# Tuning a nanobody against a DUF3617 family protein

A tryptophan on a β-strand, with methionines for neighbours, marks the binding site on our target, a DUF3617 family protein from Sedimenticola. The binder is a nanobody. All structures and outcomes here are computed rather than measured, so they may be mistaken.

Target sequence: MLYHLTLTTILLLLSVASHAEGIKLTPGKWQIEVTSSMSMMPQPIIKKLEECITADQLSPAELMKDTGSCKVSDINSSGNKLSWKMICKHHGGEMAGSGQFTSQGSQMNGQMEMAMDLSGQKLTILNKWSGKRMGPCN

Starting nanobody: QVQLVESGGGLVQAGGSLRLSCAASGSNFDSIYFGWYRQAPGKQRDFLAVIKSDGSAYYADSVKGRFTISRDNAKNTAYLQMNSLKVEDTAVYYCAAVFQKYFPMLYWGQGTQVTVSS

Computed backbone of the complex, before any changes:
Amino acid sequence: MLYHLTLTTILLLLSVASHAEGIKLTPGKWQIEVTSSMSMMPQPIIKKLEECITADQLSPAELMKDTGSCKVSDINSSGNKLSWKMICKHHGGEMAGSGQFTSQGSQMNGQMEMAMDLSGQKLTILNKWSGKRMGPCN
Amino acid sequence: QVQLVESGGGLVQAGGSLRLSCAASGSNFDSIYFGWYRQAPGKQRDFLAVIKSDGSAYYADSVKGRFTISRDNAKNTAYLQMNSLKVEDTAVYYCAAVFQKYFPMLYWGQGTQVTVSS
């Protein structure tokens, strides 16, 4: 009786833990284009990246792990869609923003908007990204 | 974490020149953007210039022709050459940078004072 209850409890906990707070991606080699628009700039900045993504699901915390200064809240996930809010702190103040991400496994799109108030002047950054899986990692 | 450190500010006579530097440290990624801003007492922070990682630059009309932004990608450093300085250029000058792999992050330095005397 105790053995069955213990095993069932562990399986139920593992089952609950598998409800990830992320978005599904097909692992592989990805081409990612990031477009950044900033207030007071007439043209966006475009950067193209190639990355090997090894996880099959990404969370907002994983997406922002390299920023070091952002805290994520209000996470909503439905498997193919992800949205969140964030506050990022640095020497010049706080930036507050929100992000959203959609995926169809081998394609992804997303955007993030962040704003900072500088003595009554709003400074904004809008970032858009799109990605396509090109094949397996080498 | 990422730190931006401005240097090169100080006191200068009207008509003179200064060169500001902004050194970035603590990032595993190259900056995609450096910008210079300034804030005079009682005023809002104003945009001056921006330079992208490819070296293309954009200037506010108020400083076009007098100020030149440049960058050294190997040193992750930006510069602002300020010529023909006017008393109205007196302000705290701030460097800003955007670092990006997946999420771009905007960072600010703590500022350097520039004082132009007549």

Numbering runs sequentially along each chain, without an antibody scheme. Each round makes a substitution in the parent, the best design so far, and is compared with it.

## Round 1: P104L

P104, in the binder's CDR3 loop, rests against target N127. Does the P104L variant bind more tightly than the parent?

Prediction: yes, more tightly, and it becomes the parent. L104 touches target S36 and I125, and its backbone hydrogen-bonds to N127. Proline lacks a backbone NH, so supplying one may explain the gain. Binder F103 also picks up contacts with target T67 and N127.

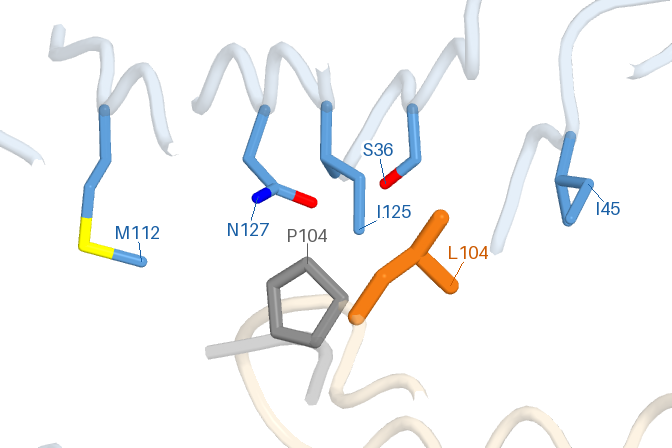
P104L, with the old side chain in gray, the new one in orange, and target residues including S36, I125 and N127 in blue. Dashes in these pictures mark polar contacts in a single prediction; only those that persist from model to model count as bonds in the text.

## Round 2: F103H

Binder F103, in CDR3, nestles among target L63, M64, T67, M112, M114, N127 and W129. Does F103H favour or disfavour binding?

Prediction: it disfavours binding. H103 keeps most of these neighbours but loses L63 and M114. Its polar ring probably suits this largely greasy pocket less well.

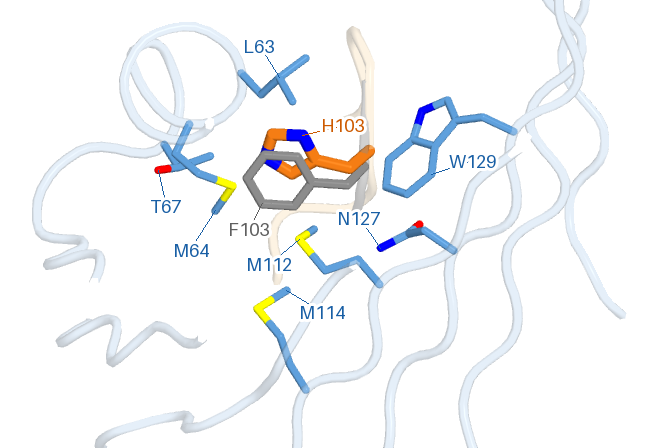
F103H among target L63, M64, M112, M114 and W129.

## Round 3: L106G

Binder L106, also in CDR3, lies against target M38 and L123, with a backbone hydrogen bond to H90. After L106G, does the binder attach better?

Prediction: no, it attaches less well. G106 only grazes target H90, M95 and I125. Removing the side chain likely leaves a hydrophobic patch unfilled and loosens the loop.

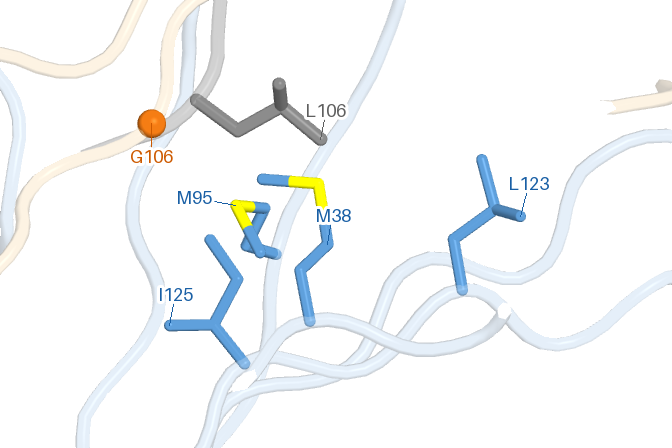
L106G near target M38, M95, L123 and I125.

## Round 4: Q100E

In CDR3, binder Q100 hydrogen-bonds to target S36, touches K47 and bonds to it through the backbone. How does Q100E change binding?

Prediction: it leaves binding about as is, so the parent stays. E100 retains only the backbone bond to K47. The lost contacts may be worth little, or the nearby lysine's positive charge may compensate.

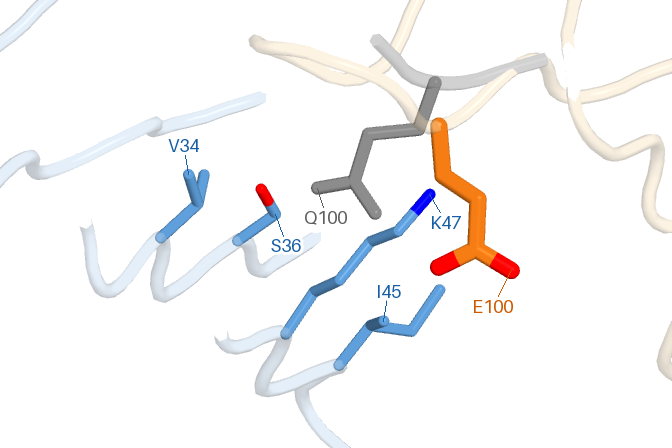
Q100E beside target V34, S36, I45 and K47.

## Round 5: L106K

L106K puts a lysine where the binder's leucine meets target M38 and L123. Would this be a step backward?

Prediction: yes, binding worsens greatly. The variant cannot be placed reliably on the target, so its contacts are unknown. A plausible cause is the cost of burying a charge among nonpolar side chains.

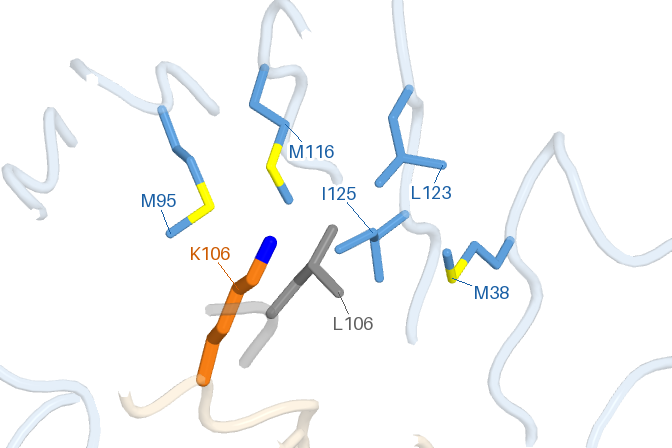
L106K with target M38, M95, M116, L123 and I125.

## Round 6: F103S

F103S swaps the binder's ring between target L63, M112 and W129 for a small hydroxyl-bearing side chain. What does this do to binding?

Prediction: it impairs binding. S103 merely brushes target T67, M112, N127 and W129, and binder L106 loses its backbone bond to target H90. Serine probably offers the pocket too little nonpolar surface.

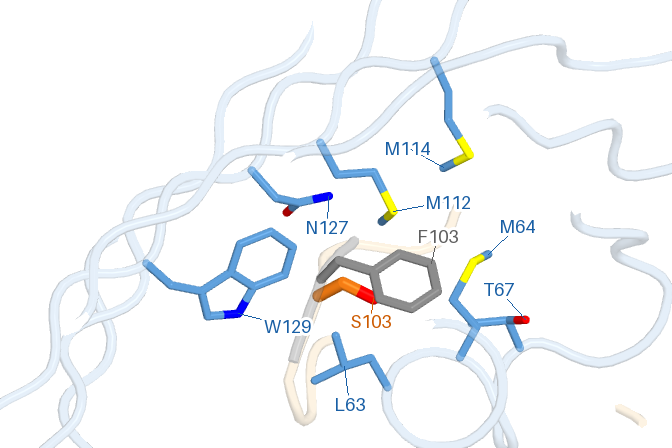
F103S near target T67, M112, N127 and W129.

## Round 7: L106R

L106R brings arginine to the binder position facing target M38 and L123. Does this variant bind more tightly than the parent?

Prediction: no, far less tightly. As with lysine, no dependable binding arrangement emerges. Both do worse than glycine, suggesting that a long, positive side chain costs more here than an empty space.

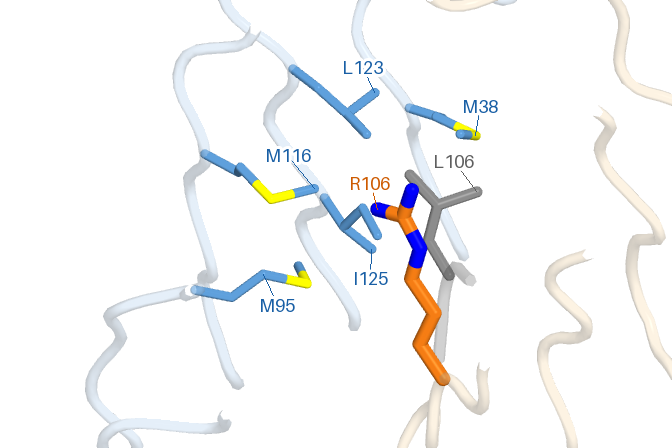
L106R with target M38, M95, M116, L123 and I125.

## Round 8: K101M

Binder K101, in CDR3, forms a salt bridge with target D66. Does the uncharged K101M favour or disfavour binding?

Prediction: it does neither, and the parent stays. M101 leans on target D66 and T67, while other contacts shift: binder Y107 gains a hydrogen bond to the T67 backbone, and binder Q100 loses its bond to target S36. The salt bridge appears replaceable.

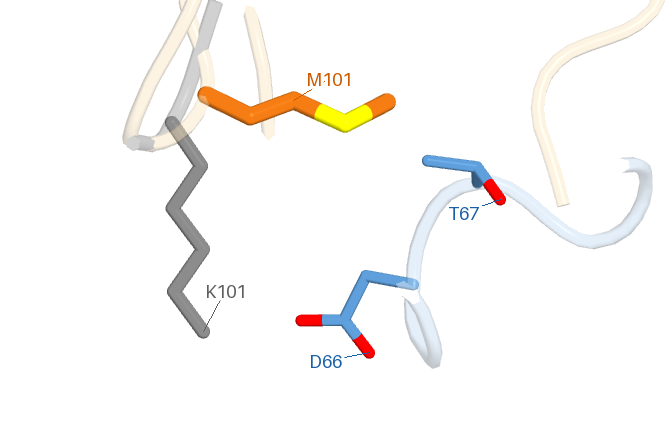
K101M beside target D66 and T67.

## Round 9: F103E

F103E introduces a negative charge where the binder's ring touches target L63, M64, M112 and W129. Does the binder now attach better?

Prediction: no, it attaches less well. E103 contacts only target T67 and M112. The carboxylate would have to shed water with no positive partner among those residues, a likely penalty.

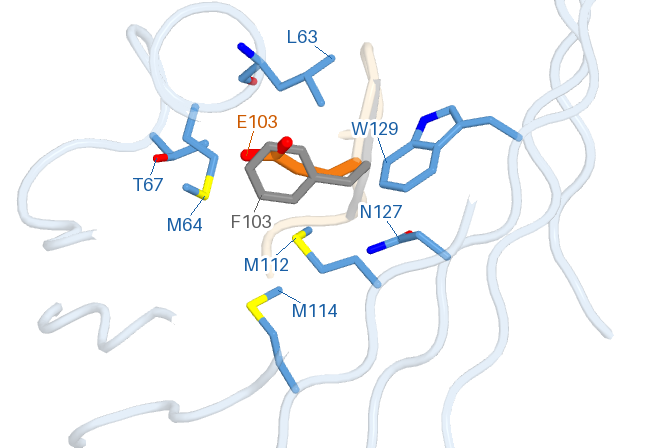
F103E among target L63, T67, M112 and W129.

## Round 10: L104S

Binder L104 touches target S36 and I125 and makes a backbone hydrogen bond to N127. How does L104S change binding?

Prediction: it leaves binding much as it is, and leucine is retained. S104 hydrogen-bonds to S36 and preserves the bond to N127. Since such different side chains fare alike, their shared backbone bond is probably the advantage over proline.

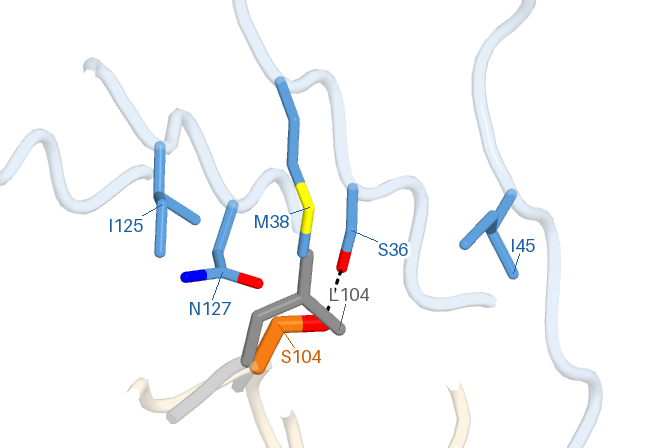
L104S near target S36, I125 and N127.

## Round 11: F103K

F103K places a flexible, positive side chain where the binder's phenylalanine meets target L63, M112 and W129. Would this be a step backward?

Prediction: yes, binding worsens. K103 hydrogen-bonds to the backbone of target L63 and still touches T67, M112, N127 and W129. These contacts apparently do not repay the cost of bringing a charge into the pocket.

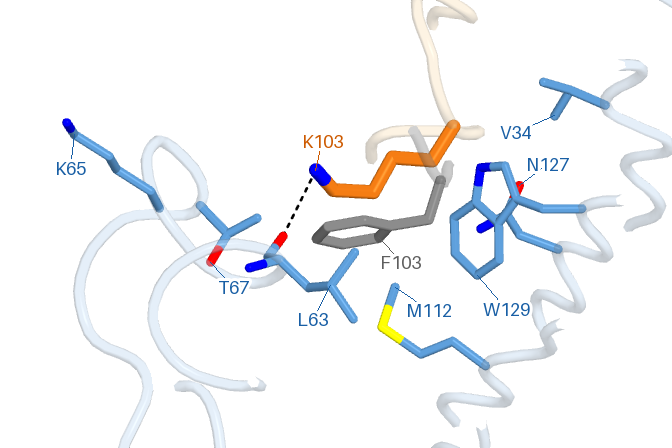
F103K with target L63, K65, T67, M112 and W129.

## Round 12: F103N

F103N offers a short, neutral amide in place of the binder's ring against target L63, M112 and W129. What does it do to binding?

Prediction: it impairs binding. N103 bonds to the backbone of target L63 and otherwise rests only on M112. Even without a charge, polarity seems unwelcome.

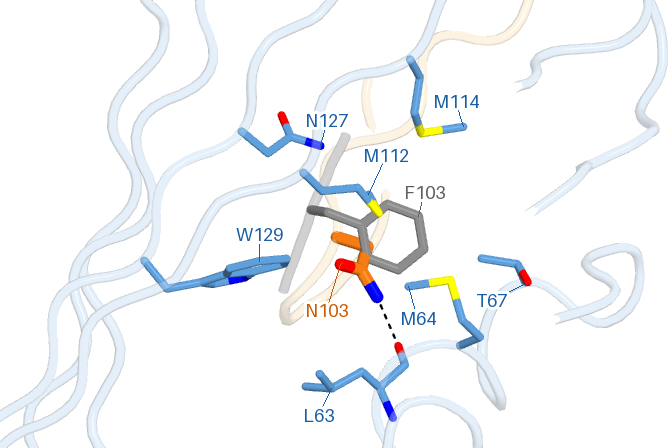
F103N among target L63, M64, M112 and W129.

## Round 13: F103V

F103V trades the same ring, lodged between target L63, M112 and W129, for a small, branched hydrocarbon. Does this variant bind more tightly than the parent?

Prediction: yes, more tightly, and it becomes the parent. V103 touches just target T67 and M112, while binder framework residue W108 gains target M40 and loses G92. Glutamate touches the same residues yet fares worse, so nonpolar character seems to matter more than extent of contact. Why valine beats phenylalanine is less clear; it may let the loop settle more comfortably.

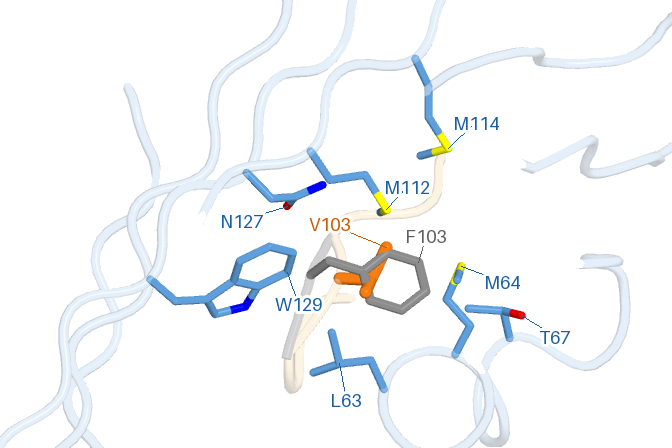
F103V near target T67, M112 and W129.

## Round 14: V98I

Binder V98, near the start of CDR3, only skims target I45. Does the slightly larger V98I favour or disfavour binding?

Prediction: it favours binding and joins P104L/F103V in the parent. I98 makes only glancing contact with target M41 and I45, but binder Q100 now presses against target S36 and hydrogen-bonds to the I45 backbone. The benefit may be indirect, through positioning of the loop.

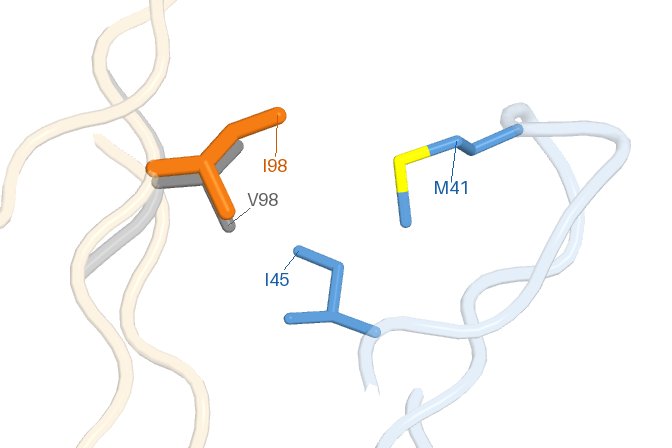
V98I beside target M41 and I45.

## Round 15: K101R

In this parent, binder K101 has only faint contact with target V34, L49, E51 and D66. After K101R, does the binder attach better?

Prediction: no, about as before, so lysine stays. R101 lies against target L49 and forms salt bridges with E51 and D66, but also approaches the positive K65. Repulsion may offset the attraction, or, as methionine also suggests, charge here may count for little.

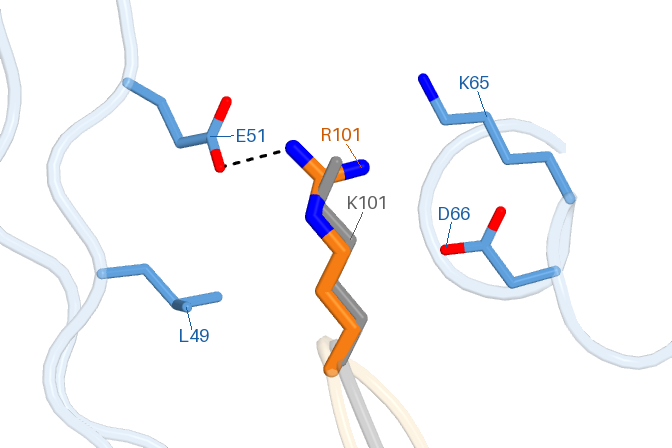
K101R with target L49, E51, K65 and D66.

## Round 16: Y58R

Binder Y58, in CDR2, rests on target loop residues P42 and Q43. How does Y58R change binding?

Prediction: it leaves binding essentially as is, and the parent stands. R58 gives up the ring's packing and hydrogen-bonds to Q43, apparently an even trade.

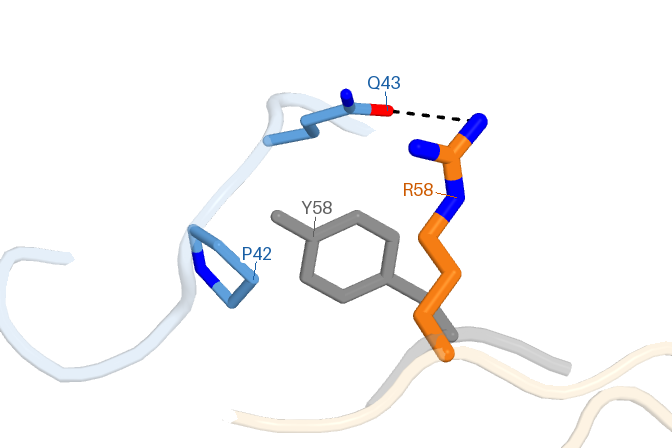
Y58R beside target P42 and Q43.

## Round 17: K52L

Binder K52, also in CDR2, has no lasting contact with the target. Would K52L be a step backward?

Prediction: yes, binding worsens, and lysine is kept. L52 finds no steady partner either, and binder Y58 loses its contact with target P42. Direct contacts do not explain the result, though CDR2 may shift.

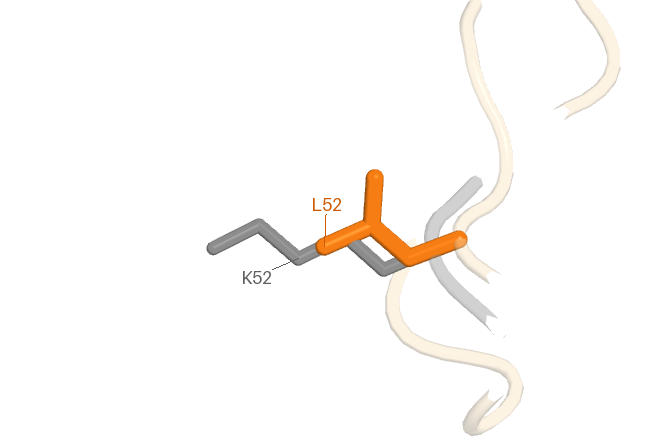
K52L, with no target residue close enough to be drawn.

## The resulting design

The best design carries V98I/F103V/P104L. It is predicted to bind far better than the starting nanobody, with a confidently modelled interface.

Final nanobody: QVQLVESGGGLVQAGGSLRLSCAASGSNFDSIYFGWYRQAPGKQRDFLAVIKSDGSAYYADSVKGRFTISRDNAKNTAYLQMNSLKVEDTAVYYCAAIFQKYVLMLYWGQGTQVTVSS

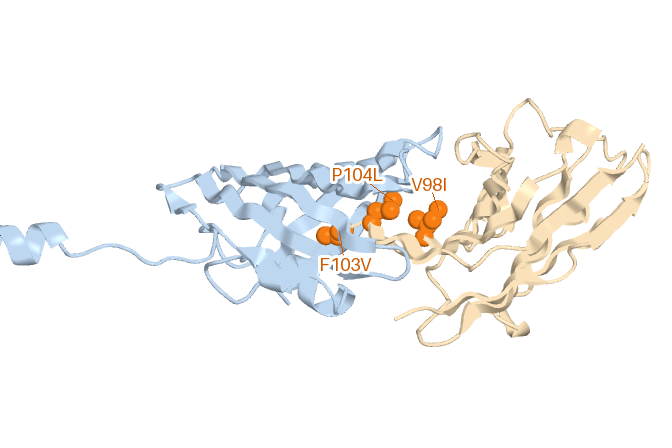
The whole final complex, with the target in pale blue, the binder in pale orange and the side chains that differ from the start as orange spheres.

## What this target wants

The predictions favor a CDR3 that combines hydrophobic contact with backbone hydrogen bonds. Binder position 103, against target M112, wants a nonpolar side chain, with valine ahead of phenylalanine. Position 106 does best with leucine against target M38 and L123. Position 104 appears to need a backbone free to bond with target N127, and leucine or serine will serve. At 98, isoleucine outperforms valine.

In the final model, binder Y102 also hydrogen-bonds to target E51 and W129, while framework residues Y37, R45 and W108 gather around target M40, though none of these binder positions is varied here. Binder positions 58, 100 and 101 tolerate the substitutions tried, without predicted gain.

The predictions argue against polar or charged residues at binder position 103, proline at 104, leucine at 52 and glycine at 106, and most strongly against lysine or arginine at 106.